The starting design was a 63-residue minibinder, modelled with two helices lying against a bacterial metallo-beta-lactamase superfamily protein.

Target sequence: MKKIQTIYSDNDHKWSVIARDPSKPNWLIDTNEYLIESDGMGLLTDPGGSEIFPEVFSALVDVFPASQIKNIFASHQDPDIVSSISLWLEVNPSIRCYVSWLWTGFLPHFGGNADTFIPMPDEGMEIIHQNIKLRSIPAHFLHSAGNLNLWDPEAKILFSGDVGAALLPIDETDLIVKDFDKHIRFMEKFHKRWMASEQAKVAWCERISNLKPDMLCPQHGSVFQGPDVERFINWFSELKIGMDALELPKT

Starting binder: MKLITEKELAAMLLALDRIRNAYIDRVFEKLKDKKEIIEEVAKANKNYVKILRKLIRAWRKSQ

The predicted pose of the binder on its target:
């Protein structure tokens, strides 16, 4: 079962993760959802696919009223992270969803109205969530053409979406990465095949190194903390990625 | 007249989720033919999101 767990707390400024359930069947795509609280209101990152909504909702309402989710941050358009938006809008029709301007014409297929989706520019934007200032950070082509991360400069936490994602076996149950070298095995194929641009990768690694996050929180797998954040950035900066990972026919 | 709480709604949605997952687990356990598996998974998912949406909407309107 998915459980909610606090990963940062300073007065009313709080990050919690609704972590993937390691015991879920292989045919189900599970994710990490992050709840950012300020002044009793919630911002939910990448809320997951419709098929996991009952578990996400159940884990959330144990500790936080779902009616106080005011904002959703969508890193990109993939259905495994955004298709549950239609269900969240049934819970609270007033929810605002931040997403790349590229996807504002696509996500309304899940519901909502003209005011639901707030387009984020390619350079990112400041997002005021009650008493805290968040920033969306460019991560385009890693892997989506319109992809943004979410930076909390006070907490020093980066929600990295698919960057840092891992496909973990059932016996890997830790929320926080404990053995980075072992963890590489669960990330490498995904990053090689799905991340589309070496130039975007290098720019992202430099950008995030300048932010100096204490925590890097992907939407799949485990969270990076402390020295493992820098280990990830260094590993990713040197990883060969791209569309040339496949030998494609000329016809 | 008692209102359904968010936690009571969650329990109802989880019960539906458990039933659907158990059915799909049995499909993968019992069937080997790929086409039959795809068809049975599609049946399990038919109307699932629509039913979730209707339950949530009914709950919200009763508040």
């Amino acid at each position: 079962m998915k459980k909610i767990q606090t990963i940062y707390s300073d007065n009313d400024h709080k990050w919690s993760v609704i972590a993937r359930d390691p015991s879920k069947p292989n045919w189900l795509i599970d994710t990490n959802e992050y709840l950012i609280e300020s002044d009793g209101m919630g911002l939910l990152t990448d809320p997951g696919g419709s098929e996991i909504f009952p578990e996400v909702f159940s884990a959330l309402v144990d500790v936080f009223p779902a009616s106080q989710i005011k904002n959703i941050f969508a890193s990109h358009q993939d259905p495994d992270i955004v298709s549950s938006i239609s269900l969240w809008l049934e819970v609270n029709p007033s929810i605002r969803c931040y997403v790349s301007w590229l996807w504002t014409g696509f996500l309304p297929h899940f519901g909502g109205n003209a005011d639901t989706f707030i387009p984020m520019p390619d350079e990112g934007m400041e997002i005021i969530h009650q008493n805290i200032k968040l920033r969306s950070i460019p991560a385009h082509f890693l892997h989506s053409a319109g992809n943004l991360n979410l930076w909390d400069p006070e907490a020093k936490i980066l929600f990295s979406g698919d960057v840092g994602a891992a496909l973990l076996p059932i016996d890997e149950t830790d929320l926080i990465v404990k053995d980075f070298d072992k963890h590489i095995r669960f990330m490498e194929k995904f990053h090689k095949r799905w991340m589309a641009s070496e130039q975007a990768k290098v720019a992202w690694c430099e950008r995030i190194s300048n932010l100096k996050p204490d925590m890097l929180c992907p939407q799949h797998g485990s969270v990076f903390q402390g020295p493992d954040v820098e280990r990830f950035i260094n590993w990713f900066s040197e990883l060969k990625i791209g569309m040339d990972a496949l030998e494609l026919p000329k016809t | 007249m008692k209102l359904i709480t968010e936690k009571e709604l969650a329990a109802m949605l989880l019960a539906l989720d458990r039933i659907r997952n158990a059915y799909i687990d049995r499909v993968f356990e019992k069937l080997k033919d790929k086409k039959e598996i795809i068809e049975e998974v599609a049946k399990a998912n038919k109307n699932y999101v629509k039913i979730l949406r209707k339950l949530i909407r009914a709950w919200r309107k009763s508040q």

Helix 1 ran across the target's Val61, Phe57 and Pro54 to a loop bearing Trp27. Helix 2 covered the target's Leu87 and Val91, with arginines beside its Glu90. Each step altered the template, the best binder so far. All structures and binding outcomes were computational estimates, and none was measured.

## Step 1: K7A/Y48F/I56G

Binder Lys7 touched target Val61 and Asp62, Tyr48 grazed target Pro54, and Ile56 lay against target Phe53, Leu87, Glu90 and Val91. The predicted effect of K7A/Y48F/I56G was little change in binding, and the template stayed. Ala7 and Gly56 made little contact, and binder Asp25 lost its hydrogen bond to target Trp27. Phe48 settled against target Glu51 and Pro54, perhaps compensating.

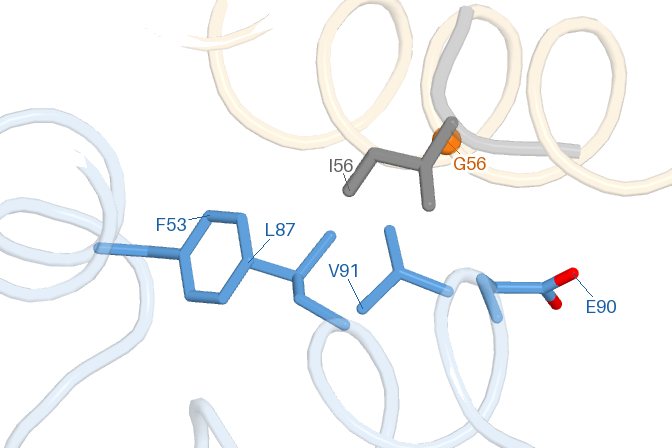
I56G beside target Phe53, Leu87, Glu90 and Val91, with the old side chain gray, the new orange and target residues blue. Throughout, dashed lines are the polar contacts of just the one model drawn; a bond that most other predictions lack is treated as absent in the text.

## Step 2: E6D/I24V

Binder Glu6 touched target Val61, Pro65 and Ala66 and hydrogen-bonded to the backbone of Ala66 and Ser67. Binder Ile24 met target Trp27. Here E6D/I24V was predicted to keep binding steady and was not adopted. Asp6 retained Val61 and the Ala66 bond, while Val24 still reached Trp27, so the shorter side chains apparently sufficed.

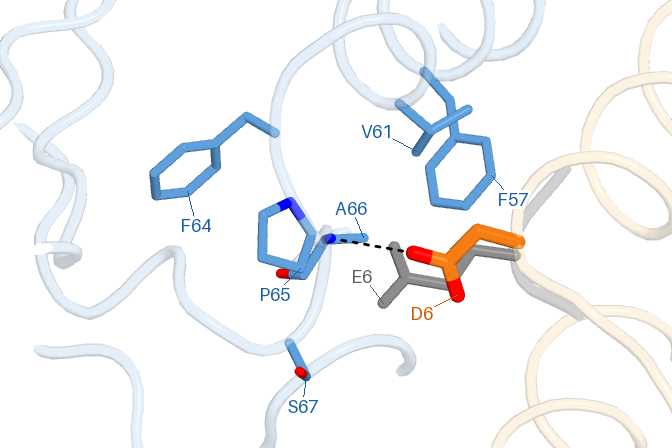
E6D near target Val61, Pro65, Ala66 and Ser67.

## Step 3: L13W/I56M

Binder Leu13 rested on target Phe53 and Pro54, and Ile56 on the patch around target Leu87. The L13W/I56M variant was predicted to bind far less strongly and was discarded. Trp13 traded Phe53 for target Phe57, and Met56 lost Leu87. Since even glycine had been tolerated at 56, the bulky tryptophan was the likelier cause.

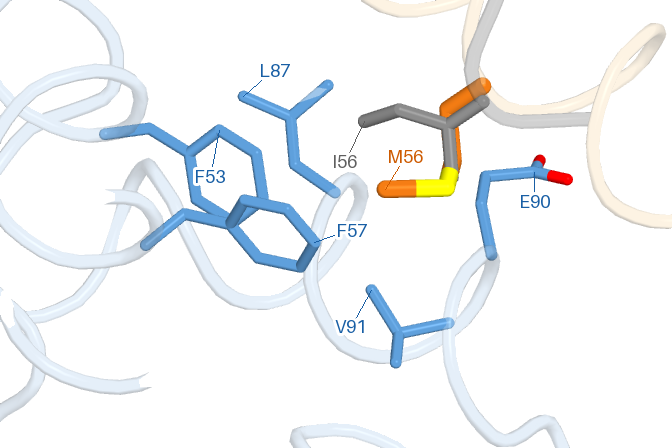
I56M among target Phe53, Leu87, Glu90 and Val91.

## Step 4: E6D

Binder Glu6, which bonded to the backbone of target Ala66 and Ser67, was now replaced alone. The computed effect of E6D was neither stronger nor weaker binding, leaving the template unchanged. Asp6 again kept the Ala66 bond, suggesting that the Ser67 bond was dispensable.

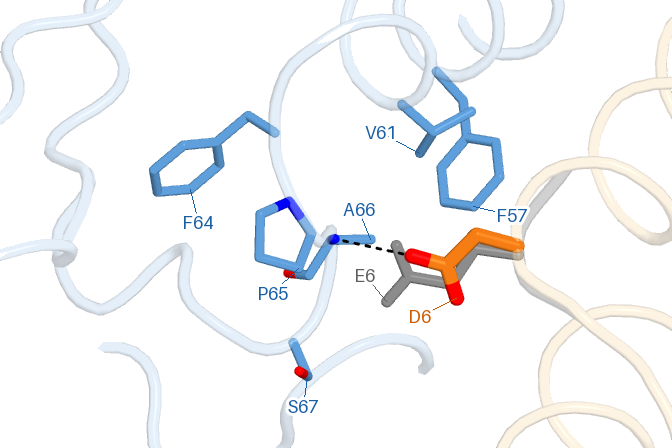
E6D alone, with target Val61, Pro65, Ala66 and Ser67.

## Step 5: L52Y

Binder Leu52 sat against target Pro54 and Leu87. Here L52Y raised predicted binding and entered the template. Tyr52 kept the same partners, and binder Leu13 reached target Phe57, as it also had in neutral steps. The contacts did not explain the gain, though an aromatic ring may cover proline well.

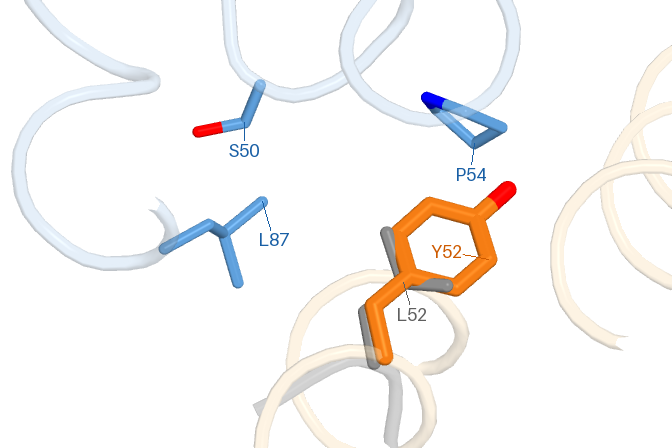
L52Y beside target Ser50, Pro54 and Leu87.

## Step 6: N21F/V49S

Binder Asn21 touched target Trp27, and binder Val49 touched target Ser50. The N21F/V49S variant was expected to bind less strongly and was dropped. Phe21 spread across target Lys24, Trp27 and Leu28, while Ser49 only brushed the surface. Lost valine packing may have outweighed the added contact, or the ring may have fitted poorly.

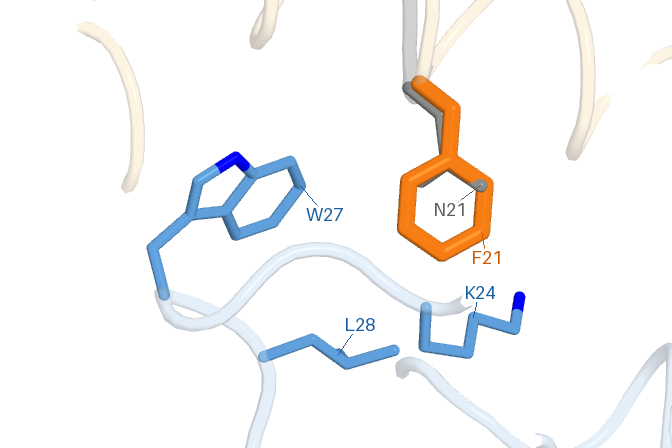
N21F against target Lys24, Trp27 and Leu28.

## Step 7: D17M/R20Y/Y52L

Binder Asp17 lay on target Pro54, close to the like-charged Glu55. Binder Arg20 hydrogen-bonded to the backbone of target Glu51, and Tyr52 covered target Pro54 and Leu87. The predicted effect of D17M/R20Y/Y52L was stronger binding, and this became the template.

Met17 contacted target Ile52, Pro54 and Glu55, Tyr20 met target Trp27, and binder Tyr48 bonded to the Glu51 backbone. Relieved charge repulsion and added nonpolar packing plausibly helped, even with leucine restored at 52, but neither was isolated.

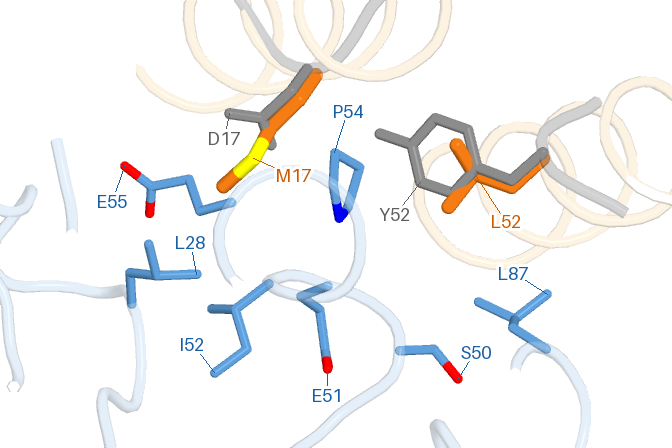
D17M/Y52L around target Ile52, Pro54, Glu55 and Leu87.

## Step 8: E6A/D25N/V49D

Binder Glu6 bonded to the backbone of target Ala66 and Ser67, Asp25 bonded to target Trp27, and Val49 touched target Ser50. Here E6A/D25N/V49D sharply lowered predicted binding and was rejected. Asn25 preserved its bond, but Ala6 lost both backbone bonds and Asp49 left Ser50. Either loss could have mattered, as could new negative charge near an acidic surface.

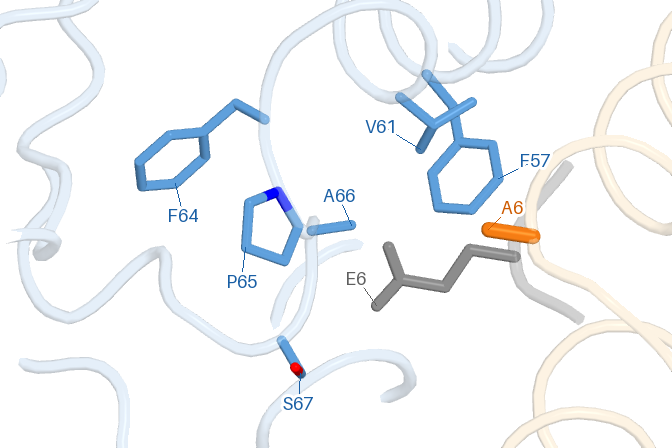
E6A near target Val61, Pro65, Ala66 and Ser67.

## Step 9: V49A/I56V

Binder Val49 met target Ser50, and Ile56 met target Phe53, Leu87, Glu90 and Val91. The V49A/I56V variant was predicted to bind less strongly, so the template stood. Ala49 made no lasting contact, and Val56 lost Leu87. Given the earlier tolerance of Gly56, suspicion fell more on position 49.

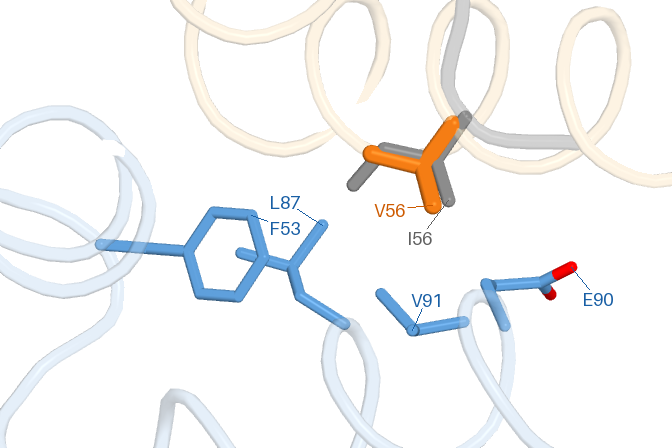
I56V with target Phe53, Leu87, Glu90 and Val91.

## Step 10: L13E/L14E/L52P

Binder Leu13, Leu14 and Leu52 surrounded target Pro54, with Leu14 also touching target Met1, Glu55 and Ser58. The modelled effect of L13E/L14E/L52P was much weaker binding, and it was discarded. No reliable bound arrangement emerged. The glutamates presumably put charge on a nonpolar patch beside Glu55, and proline may have disrupted helix 2.

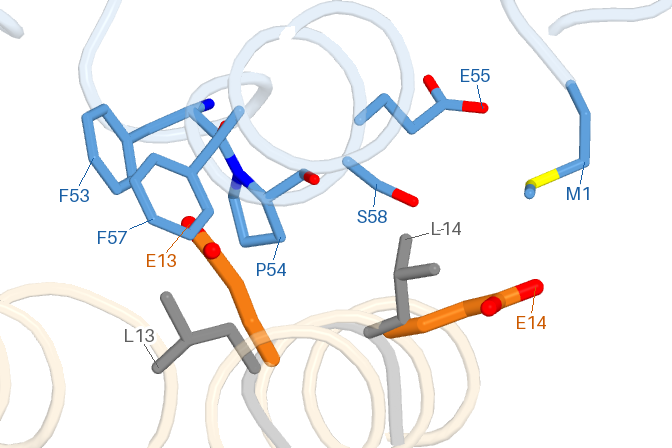
L13E/L14E laid onto the earlier design's pose, near target Phe53, Pro54 and Glu55.

## Step 11: D25W

Binder Asp25 hydrogen-bonded to target Trp27. Here D25W lowered predicted binding and was not kept. Trp25 found no stable partner, and binder Tyr20 and Asn21 lost Trp27 too. Because the bond had vanished harmlessly in step 1, this wider loss of packing seemed the better explanation.

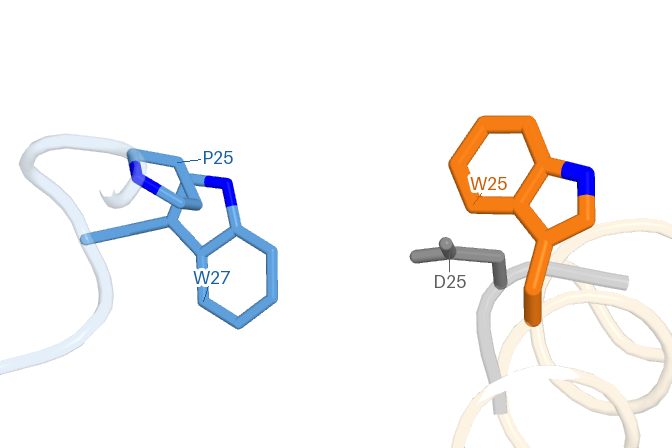
D25W beside target Pro25 and Trp27.

## Step 12: R53G/R60N

Binder Arg53 hydrogen-bonded to target Ser86 and touched Glu90. Binder Arg60 touched target Pro93 and held Glu90 through a salt bridge and a backbone bond. The R53G/R60N variant was expected to bind about as strongly, and the template remained. Gly53 made only glancing contact, and Asn60 kept just the backbone bond. The lost interactions may have added little, with binder Arg57 still paired to Glu90.

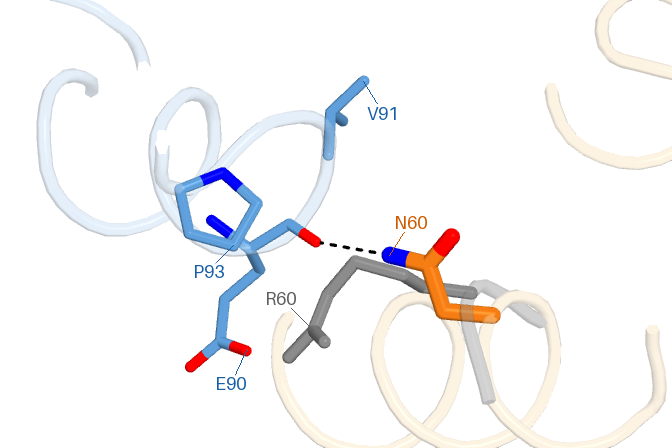
R60N near target Glu90, Val91 and Pro93.

## Step 13: Y48N/L52M/W59L

Binder Tyr48 lay on target Glu51 and bonded to its backbone, Leu52 touched target Pro54 and Leu87, and Trp59 touched target Val91. The computed effect of Y48N/L52M/W59L was weaker binding, and it was set aside. Met52 added target Ser50, but Asn48 and Leu59 disengaged. The Trp59 contact had disappeared without cost in step 12, which pointed tentatively to Tyr48.

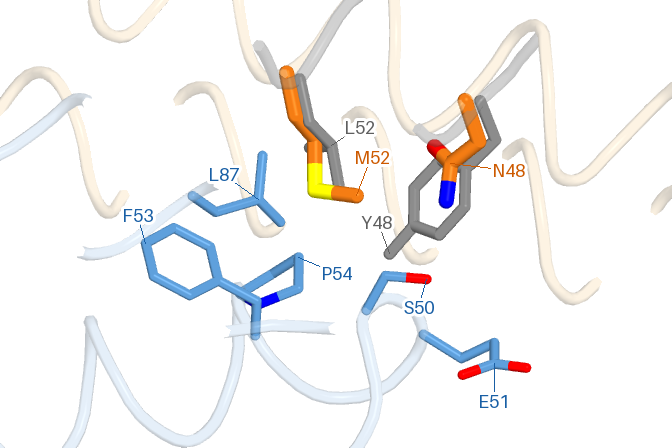
Y48N/L52M around target Ser50, Glu51, Pro54 and Leu87.

## Step 14: L9V/L13D/F28L

Binder Leu9 touched target Phe57, Leu13 touched target Phe53 and Pro54, and Phe28 touched target Trp27. Here L9V/L13D/F28L greatly lowered predicted binding and was dropped. Val9 and Leu28 kept their partners, whereas Asp13 lost Phe53 and binder Glu6 lost several contacts. Charge on the nonpolar patch was the likeliest cause.

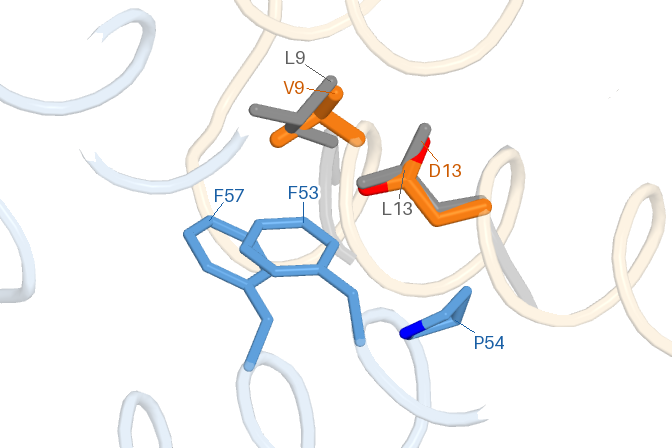
L9V/L13D against target Phe53, Pro54 and Phe57.

## Step 15: N21I/I24V

Binder Asn21 and Ile24 both rested on target Trp27. The N21I/I24V variant was predicted to bind more strongly and became the template. Both positions kept Trp27, Ile21 added target Leu28, and binder Tyr20 gained target Glu51. I24V had looked neutral in step 2, so nonpolar packing by Ile21 was the more plausible source, though it was never tested alone.

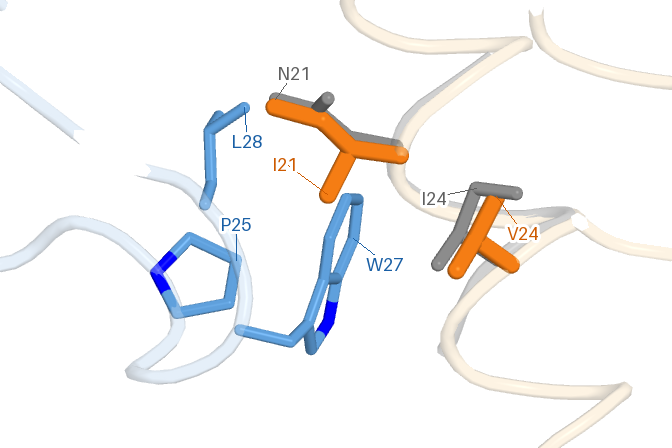
N21I/I24V beside target Pro25, Trp27 and Leu28.

## Step 16: E6W/D25V/I56Y

Binder Glu6 bonded to the backbone of target Ala66 and Ser67, Asp25 bonded to target Trp27, and Ile56 touched the patch around target Leu87. The predicted effect of E6W/D25V/I56Y was far weaker binding, so the template stayed. The variant could not be placed with confidence. Lost hydrogen bonds and crowding by the new rings were possible causes.

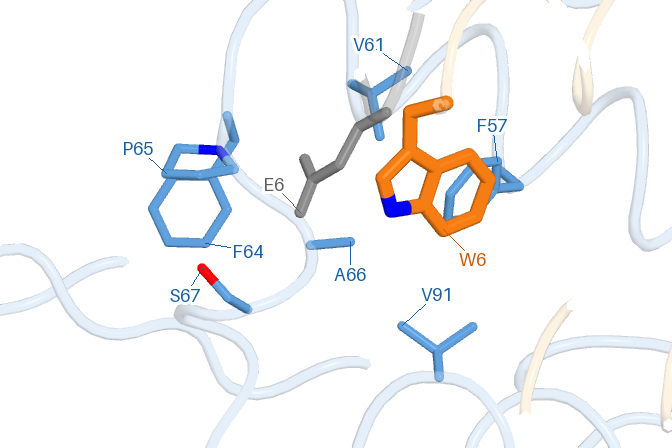
E6W laid onto the earlier design's pose, near target Val61, Pro65, Ala66 and Ser67.

## What the target favored

The best design came from step 15 and carried D17M/R20Y/N21I/I24V. Its interface was confidently modelled, and its predicted binding was far stronger than that of the start.

Final binder: MKLITEKELAAMLLALMRIYIAYVDRVFEKLKDKKEIIEEVAKANKNYVKILRKLIRAWRKSQ

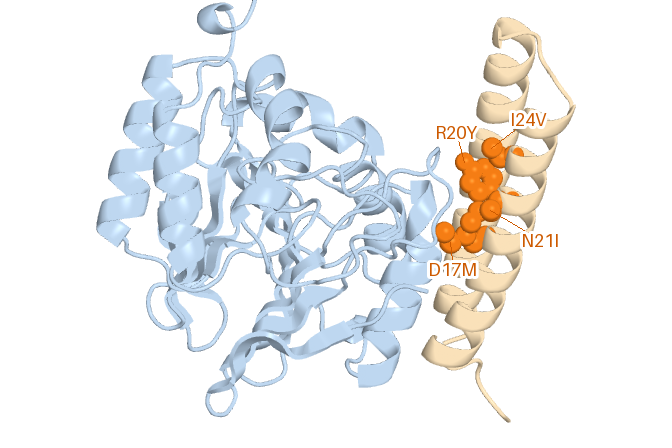
The final complex, with the target pale blue, the binder pale orange and side chains that differ from the start as orange spheres.

The predictions favored nonpolar cover over target Phe53, Pro54 and Phe57, supplied by binder Leu9, Leu13, Leu14, Met17 and leucine or tyrosine at 52. Around target Trp27 and Leu28, they favored binder Tyr20 and Ile21, isoleucine or valine at 24, and the original Asp25. Elsewhere on the binder, they favored glutamate or aspartate at 6 to bond with the target backbone, an aromatic ring at 48 near target Glu51, and valine at 49 against target Ser50. Binder Lys7, Arg53 and Arg60 appeared more forgiving, and the evidence at 56 was mixed.

Most of these preferences were inferred from combined replacements. With that caution, the predictions argued against acidic residues at binder positions 13, 14, 17 and 49, tryptophan at 13 or 25, shrinking Val49, and proline within helix 2.